# Mutating a helical minibinder against a CHRD domain-containing protein

The target is a CHRD domain-containing protein, and the sequence used here may represent a single domain of it.

Target sequence: MIALRKMNLAVVLWALASGVAFGDTVALKADLEPSSEVPPRVSHGHGMLNATFDTSTKSLQWTVTYEGLSGPATAAHFHGPAPVGQNAKVQVPIDKNALASPIKGSAALTEQQVTDLMAGQWYFNVHTAQNPMGEIRGQVLPAN

Starting sequence of the 63-residue minibinder: SGRPLTPEERKAIADIYYDITEALLELYYDIQDAGGSERSLRRVERAAAAVTRVYAELMRMSQ

Backbone model:
Amino acid sequence: MIALRKMNLAVVLWALASGVAFGDTVALKADLEPSSEVPPRVSHGHGMLNATFDTSTKSLQWTVTYEGLSGPATAAHFHGPAPVGQNAKVQVPIDKNALASPIKGSAALTEQQVTDLMAGQWYFNVHTAQNPMGEIRGQVLPAN
Amino acid sequence: SGRPLTPEERKAIADIYYDITEALLELYYDIQDAGGSERSLRRVERAAAAVTRVYAELMRMSQ
Repeated sequence: MIALRKMNLAVVLWALASGVAFGDTVALKADLEPSSEVPPRVSHGHGMLNATFDTSTKSLQWTVTYEGLSGPATAAHFHGPAPVGQNAKVQVPIDKNALASPIKGSAALTEQQVTDLMAGQWYFNVHTAQNPMGEIRGQVLPAN
Repeated sequence: SGRPLTPEERKAIADIYYDITEALLELYYDIQDAGGSERSLRRVERAAAAVTRVYAELMRMSQ
């Protein structure tokens, strides 16, 4: 409990201070796991999102890698706002021509999207035919 | 025993498949936001799975 609270607080404070102290970029990451889907999935799939958010332009740029999915990726998205354990609507869909690993792209975000993203309320997931509502998922959080 | 799909045909089918599954996902969340039934949500999920099975069969024909 205390260790988890200290980690969450330190992560939030670090992200805010880093964005202010070091200029215009914030590093973000997500560990994509089947157990993080709602409801949890049974799959050999796993992945990692690495992203940078430019606070001056409100631009998010990402690279996602994954392996072991039950079949080809059929869609991938940023979703929010939702904490761990809840599902939310699509915020940024991934280009259909960019679904193969590595997934790369960028998007300009609205003020509300920035607020939700920086509050840790966005997640990323990858969909497959076996799991049309998502197979692997991870909350998007500041990278250490 | 049909002929192999051309690269252009494979792309066209993949594009249509993507559009259909994105629309079904959007429908799913619109129904959920409107307070729709779990039965309706499951039906949309099953529709997405069915379309994907057809797509997978067609793409095997391109091998």

The site combines strands and loops. The target's strands supply T74, A75, H77, H79 and H127, while its loops supply N87, A88, K89, I94, K96, A129, Q130, P132 and M133. The binder faces this surface with helices 1 and 2.

All structures and outcomes here are computed, so every change in binding is a prediction rather than a measurement. Each design is made from, and compared with, the best sequence so far, called the parent sequence.

## Design 1: Y18E/D19E/E22R

In binder helix 1, Y18 lies against target K96 and hydrogen-bonds to the backbone of target I94. E22 hydrogen-bonds to target H77, while D19 has no consistent partner.

The design is predicted to bind worse. It cannot be placed reliably on the target, so its new contacts are unknown. Removing an aromatic ring and reversing the charge beside H77 are both plausible causes, but their effects cannot be separated.

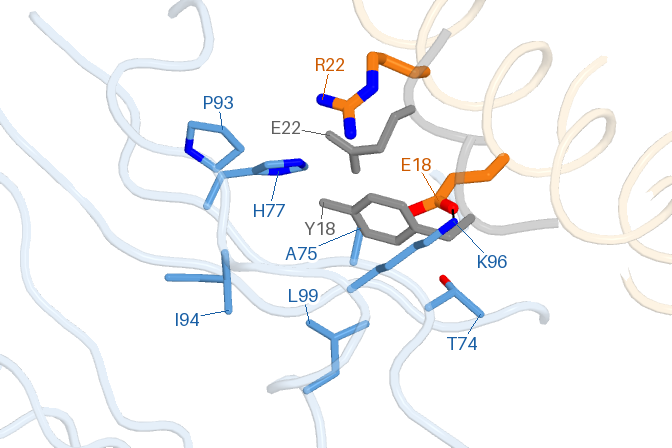
Y18E and E22R near target H77, I94 and K96, with old side chains in gray, new ones in orange and target residues in blue. Throughout, dashed lines are the polar contacts of just the one model drawn; a bond that most other predictions lack is treated as absent in the text.

## Design 2: Y29S

Farther along helix 1, Y29 rests against target H79, A88 and K89.

Serine here brings a predicted loss, and the binding geometry becomes uncertain. Serine keeps a hydroxyl but has neither the reach nor the broad face of tyrosine, which suggests that the ring matters at this patch.

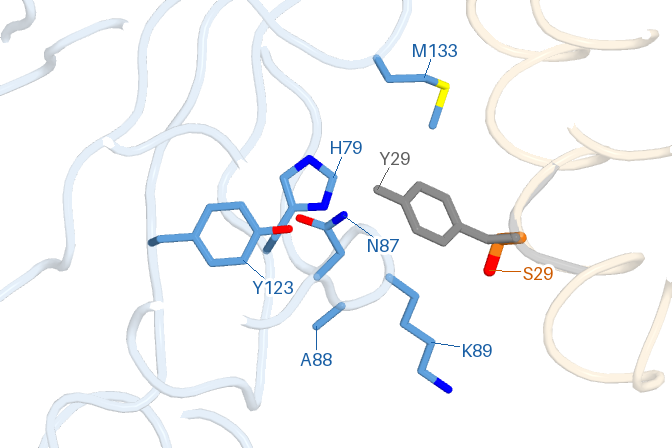
Y29S, overlaid on the parent's pose, near target H79, A88 and K89.

## Design 3: D15Q/Y28E/Y29M

These mutations span helix 1, where D15 touches target K96, Y28 meets target M133, and Y29 covers target H79, A88 and K89.

The combination ranks worse, with no dependable model of the complex. Trading aromatic rings for a charged glutamate and a flexible methionine may loosen the packing, although the lost charge at position 15 could also contribute.

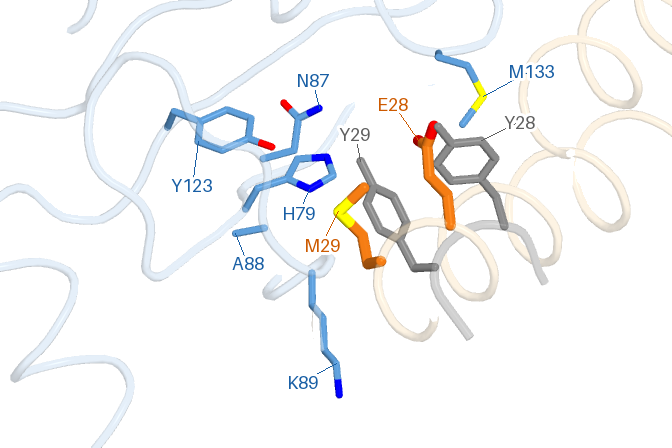
Y28E and Y29M beside target H79, A88, K89 and M133.

## Design 4: D19P

Binder D19 sits in helix 1 and makes no lasting contact with the target.

Predicted binding is essentially unchanged, and the parent sequence is kept. P19 does not engage the target either. Proline usually strains a helix because it lacks a backbone amide hydrogen, so this tolerance should not be assumed elsewhere.

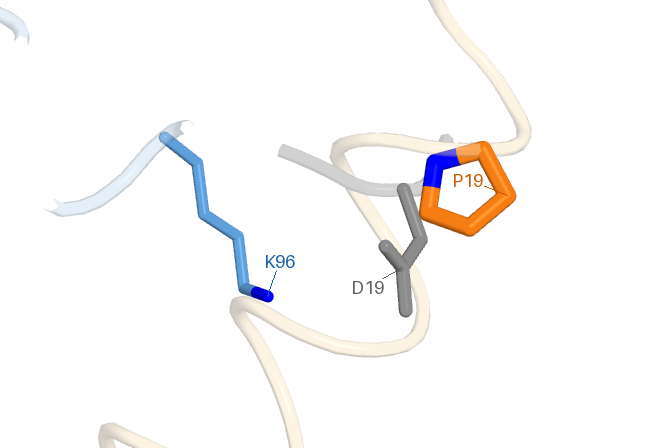
D19P shown with target K96.

## Design 5: D15E/Y18E/D19E

Binder D15 and Y18 both touch target K96, and Y18 also bonds to the target backbone at I94. D19 has no regular contact.

These mutations are predicted to weaken binding, and no trustworthy pose emerges. Acidic side chains might seem a good match for a lysine, but its long hydrocarbon stem also suits an aromatic ring. Y18E, shared with design 1, is a likely contributor, though it is never tested alone.

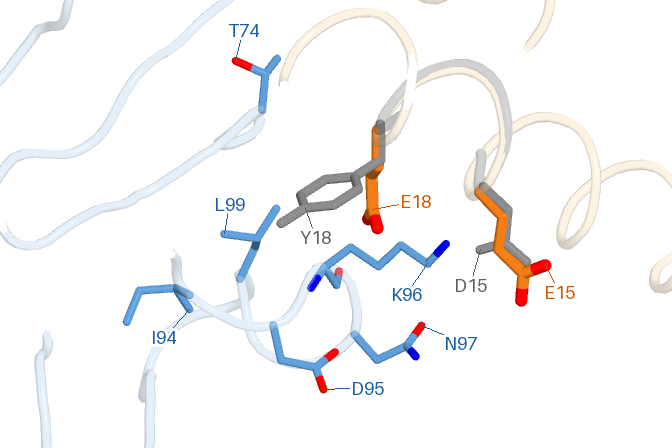
D15E and Y18E, overlaid on the parent's pose, near target I94 and K96.

## Design 6: L25W/Y28I/Y29T

In helix 1, L25 nestles against target H127 and M133. Y28 also touches that methionine, and Y29 meets target H79, A88 and K89.

The result is a predicted loss, with a pose too uncertain to interpret. Tryptophan may crowd the space that leucine fills, while the shorter, beta-branched isoleucine and threonine may cover less of the target than the tyrosines do.

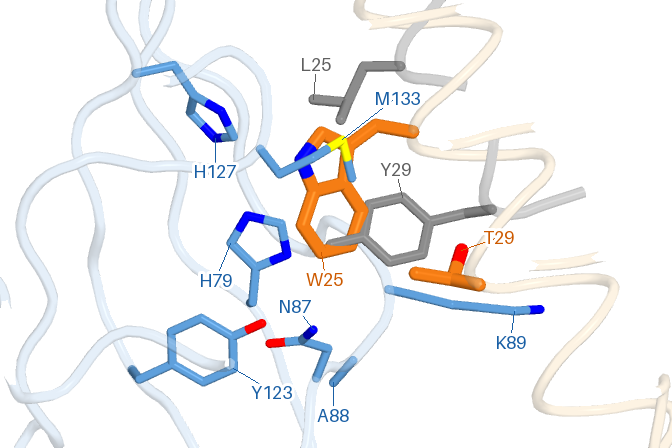
L25W and Y29T near target H79, K89, H127 and M133.

## Design 7: D33E

Binder D33, in helix 1, only grazes target K89.

The design ranks about level with the parent sequence and is not carried forward. E33 makes the same marginal contact, so the extra methylene apparently adds little at this edge of the interface.

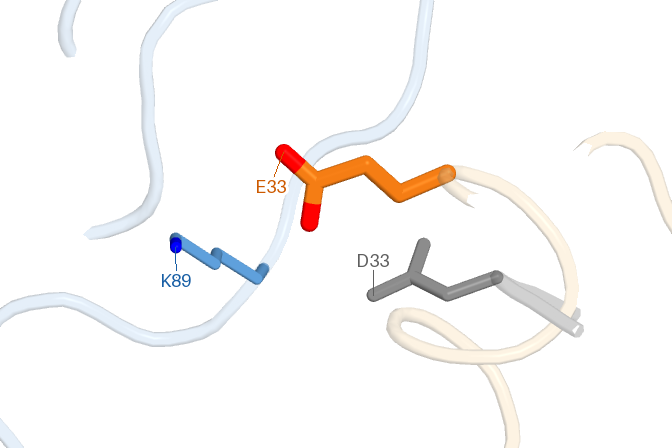
D33E beside target K89.

## Design 8: A49Y

On helix 2, the small side chain of A49 has no persistent contact with the target.

This design is predicted to bind far better and becomes the parent sequence. Y49 lies against target Q130 and P132, and binder Y55 gains a contact with target T74. The tyrosine probably spans a gap that alanine leaves open, and aromatic rings generally pair well with proline.

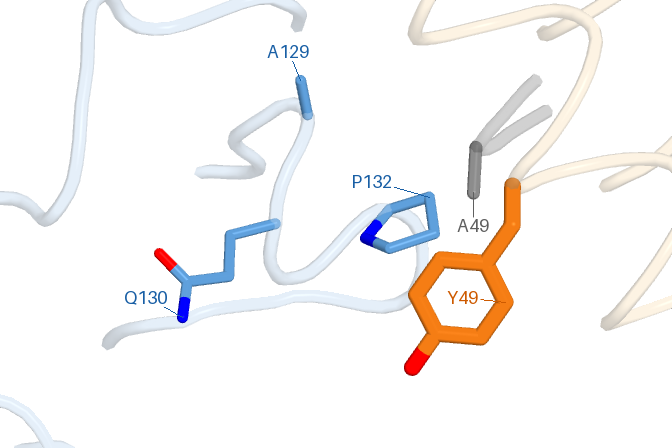
A49Y near target A129, Q130 and P132.

## Design 9: Y18W/L25T/Y49M

In the parent sequence, Y18 touches target K96, L25 meets target H127 and M133, and Y49 covers target Q130 and P132.

A large predicted loss follows, and the binder has no reliable placement. Methionine may forfeit the benefit of the Y49 ring, threonine offers less nonpolar surface than leucine, and tryptophan may fit poorly at position 18. Any of these could dominate.

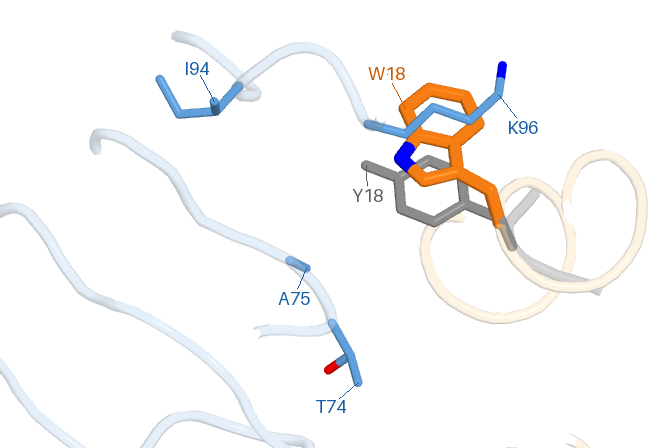
Y18W among target T74, A75, I94 and K96.

## Design 10: Y55S

Binder Y55, on helix 2, leans on target T74.

The mutation is predicted to weaken binding. S55 has no stable target contact, and packing is also lost between binder D15 and target K96 and between binder T52 and target T74. The large side chain may help seat this end of the binder.

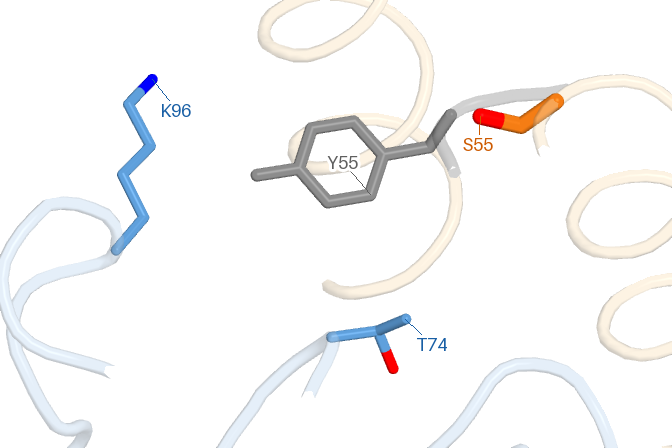
Y55S shown with target T74 and K96.

## Design 11: E45A

E45, also on binder helix 2, lies alongside target M133.

With alanine, the design ranks worse. A45 merely brushes target P132 and no longer meets M133. Glutamate's methylene groups probably provide useful packing, a reminder that charged residues can contribute more than their charge.

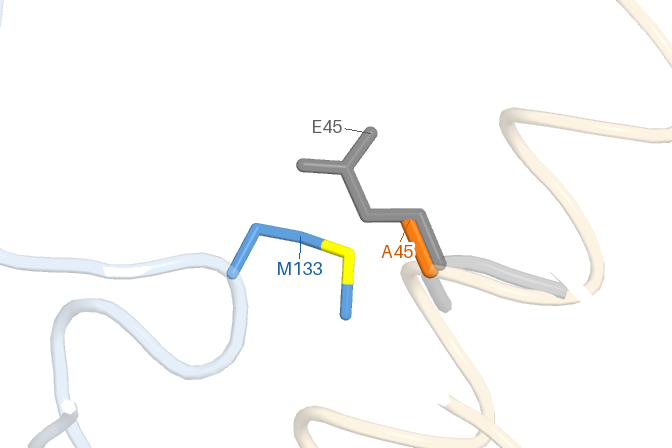
E45A beside target M133.

## Design 12: Y18R/Y29F/Q32M

On helix 1, Y18 rests on target K96, Y29 contacts target H79, N87, A88 and K89, and Q32 skims target N87.

The design is predicted to bind far worse, and the binder shifts on the target. F29 keeps the tyrosine's partners and M32 stays marginal, but R18 scarcely reaches K96. Binder D15, E22 and T52 lose their packing against target K96, H77 and T74, respectively. Y18R is the likeliest cause, since it replaces a ring with a positive charge beside a lysine, but the design does not isolate it.

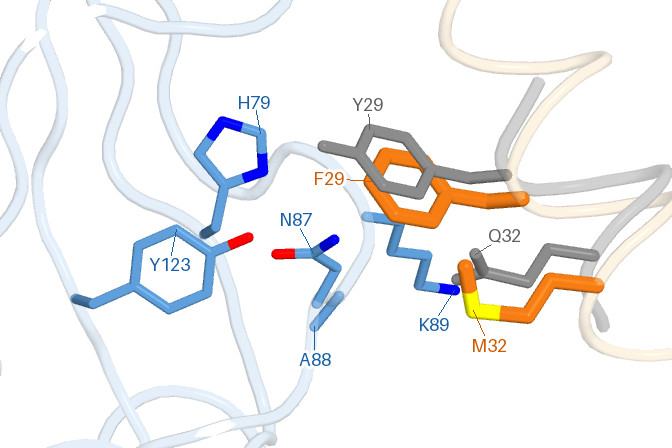
Y29F and Q32M near target H79, N87, A88 and K89.

## Design 13: D15W

In the current parent sequence, D15 of helix 1 lies against target K96 and forms a salt bridge with it.

Tryptophan produces a large predicted loss. W15 still touches K96 but cannot pair with its charge, and binder Y55 loses contact with target T74. In this background, the salt bridge may help hold the neighboring interface in place.

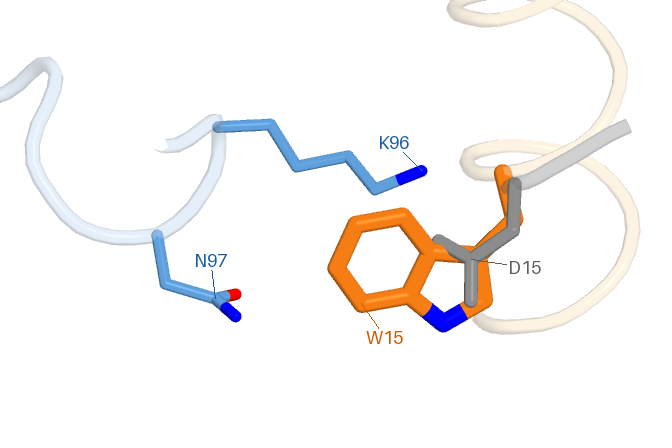
D15W beside target K96 and N97.

## Design 14: Y28T

The ring of Y28, in binder helix 1, sits against target M133.

The design ranks worse. T28 hardly reaches M133, and binder L25 loses that contact as well. Binder D15 and T52 also lose packing on target K96 and T74. Binder Y17 gains a contact with T74, and Y29 forms hydrogen bonds to target H79 and the A88 backbone, but these apparently do not make up for the lost packing.

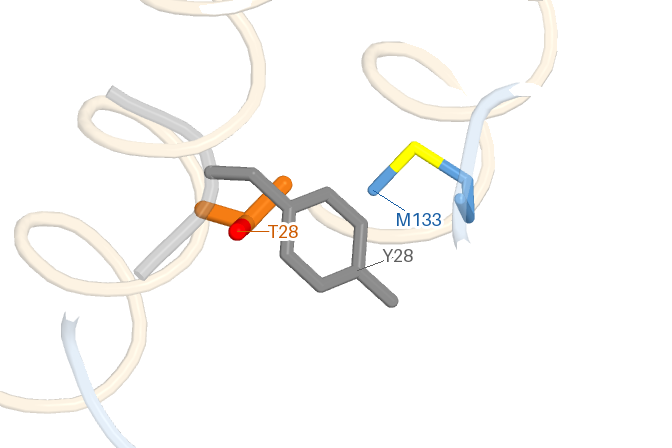
Y28T next to target M133.

## Design 15: T52S

Binder T52, on helix 2, touches target T74 and A129.

Removing its methyl group gives a large predicted gain, and the parent sequence now carries A49Y/T52S. S52 contacts target A129 and P132. Binder A48 reaches P132, Y17 meets target T74, and Y29 hydrogen-bonds to the target backbone at A88. Meanwhile, binder D15 and Y55 lose their packing on target K96 and T74. The smaller, unbranched serine may let helix 2 settle more comfortably against the loop containing P132.

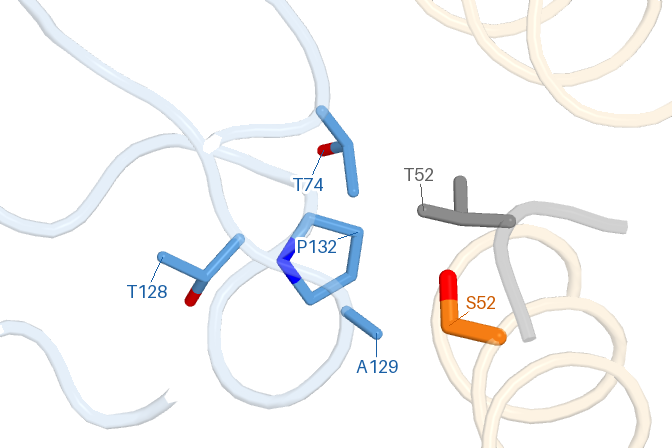
T52S among target T74, T128, A129 and P132.

## Design 16: A14F/Y29F/A48V

In helix 1, A14 has no steady partner, while Y29 touches target N87, A88 and K89 and bonds to the A88 backbone. In helix 2, A48 meets target P132.

The design is predicted to bind better, and all three mutations enter the parent sequence. F14 reaches target T74 and K96. F29 gives up the hydrogen bond but keeps its neighbors and adds target H79, and V48 spans target P132 and M133. Binder Y49 and Y55 gain contacts with target M133 and A129, respectively. Broader nonpolar packing probably explains the gain, though no single mutation can take the credit.

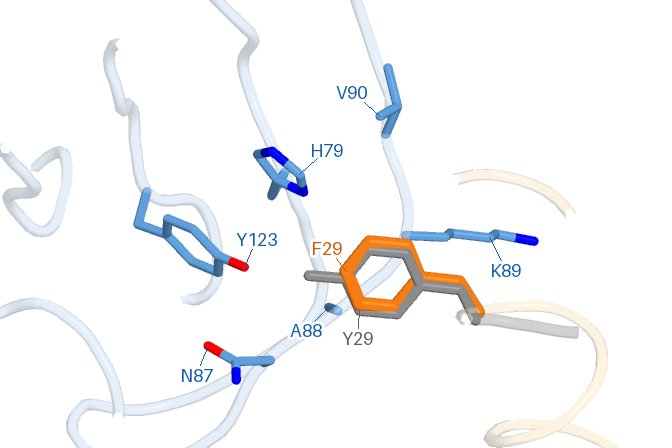
Y29F near target H79, N87, A88 and K89.

## Design 17: D15W

Binder D15 forms a salt bridge with target K96, which now also touches binder F14.

This time the mutation leaves predicted binding about the same, and D15 is retained. W15 lies against K96 in place of the charge pair. The contrast with design 13 suggests that the intervening mutations, perhaps A14F, make the salt bridge less important. A result on one parent sequence need not hold on another.

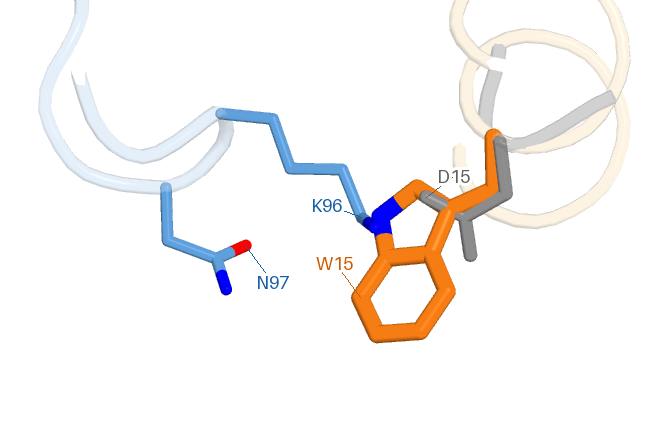
D15W shown with target K96 and N97.

## The best design and what the target favors

Design 16 is the best overall. It carries A14F/Y29F/A48V/A49Y/T52S, has a confidently modelled interface, and is predicted to bind far better than the starting sequence.

Final sequence: SGRPLTPEERKAIFDIYYDITEALLELYFDIQDAGGSERSLRRVERAVYAVSRVYAELMRMSQ

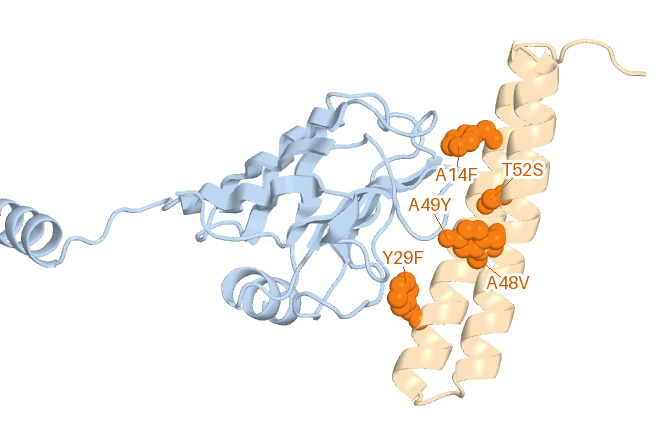
The final complex, with the target in pale blue, the binder in pale orange and the side chains that differ from the start as orange spheres.

Along helix 1, the predictions favor a largely aromatic face. Binder F14, Y17 and Y18 cover the target around T74, A75 and K96, while L25 and Y28 meet target M133. Position 29 suits a ring, tyrosine or phenylalanine, against target H79 and N87 to K89. Polar contacts accompany this packing: binder E22 bonds to target H77, Q32 to the backbone of target N87, and D15 pairs with target K96.

On helix 2, the predictions favor a close fit to the target loop from A129 to M133. The clearest preferences are a large tyrosine at binder position 49 and a small serine at 52. E45 and Y55 supply useful reach, and valine at 48 belongs to a favorable combination.

The predictions argue against shortening binder residues 28, 29, 45 or 55. They also disfavor replacing Y18, although that evidence comes only from combined mutations. Replacing D15 with tryptophan is costly or neutral depending on the surrounding sequence, and the mutations tried at the peripheral positions 19 and 33 offer no predicted benefit.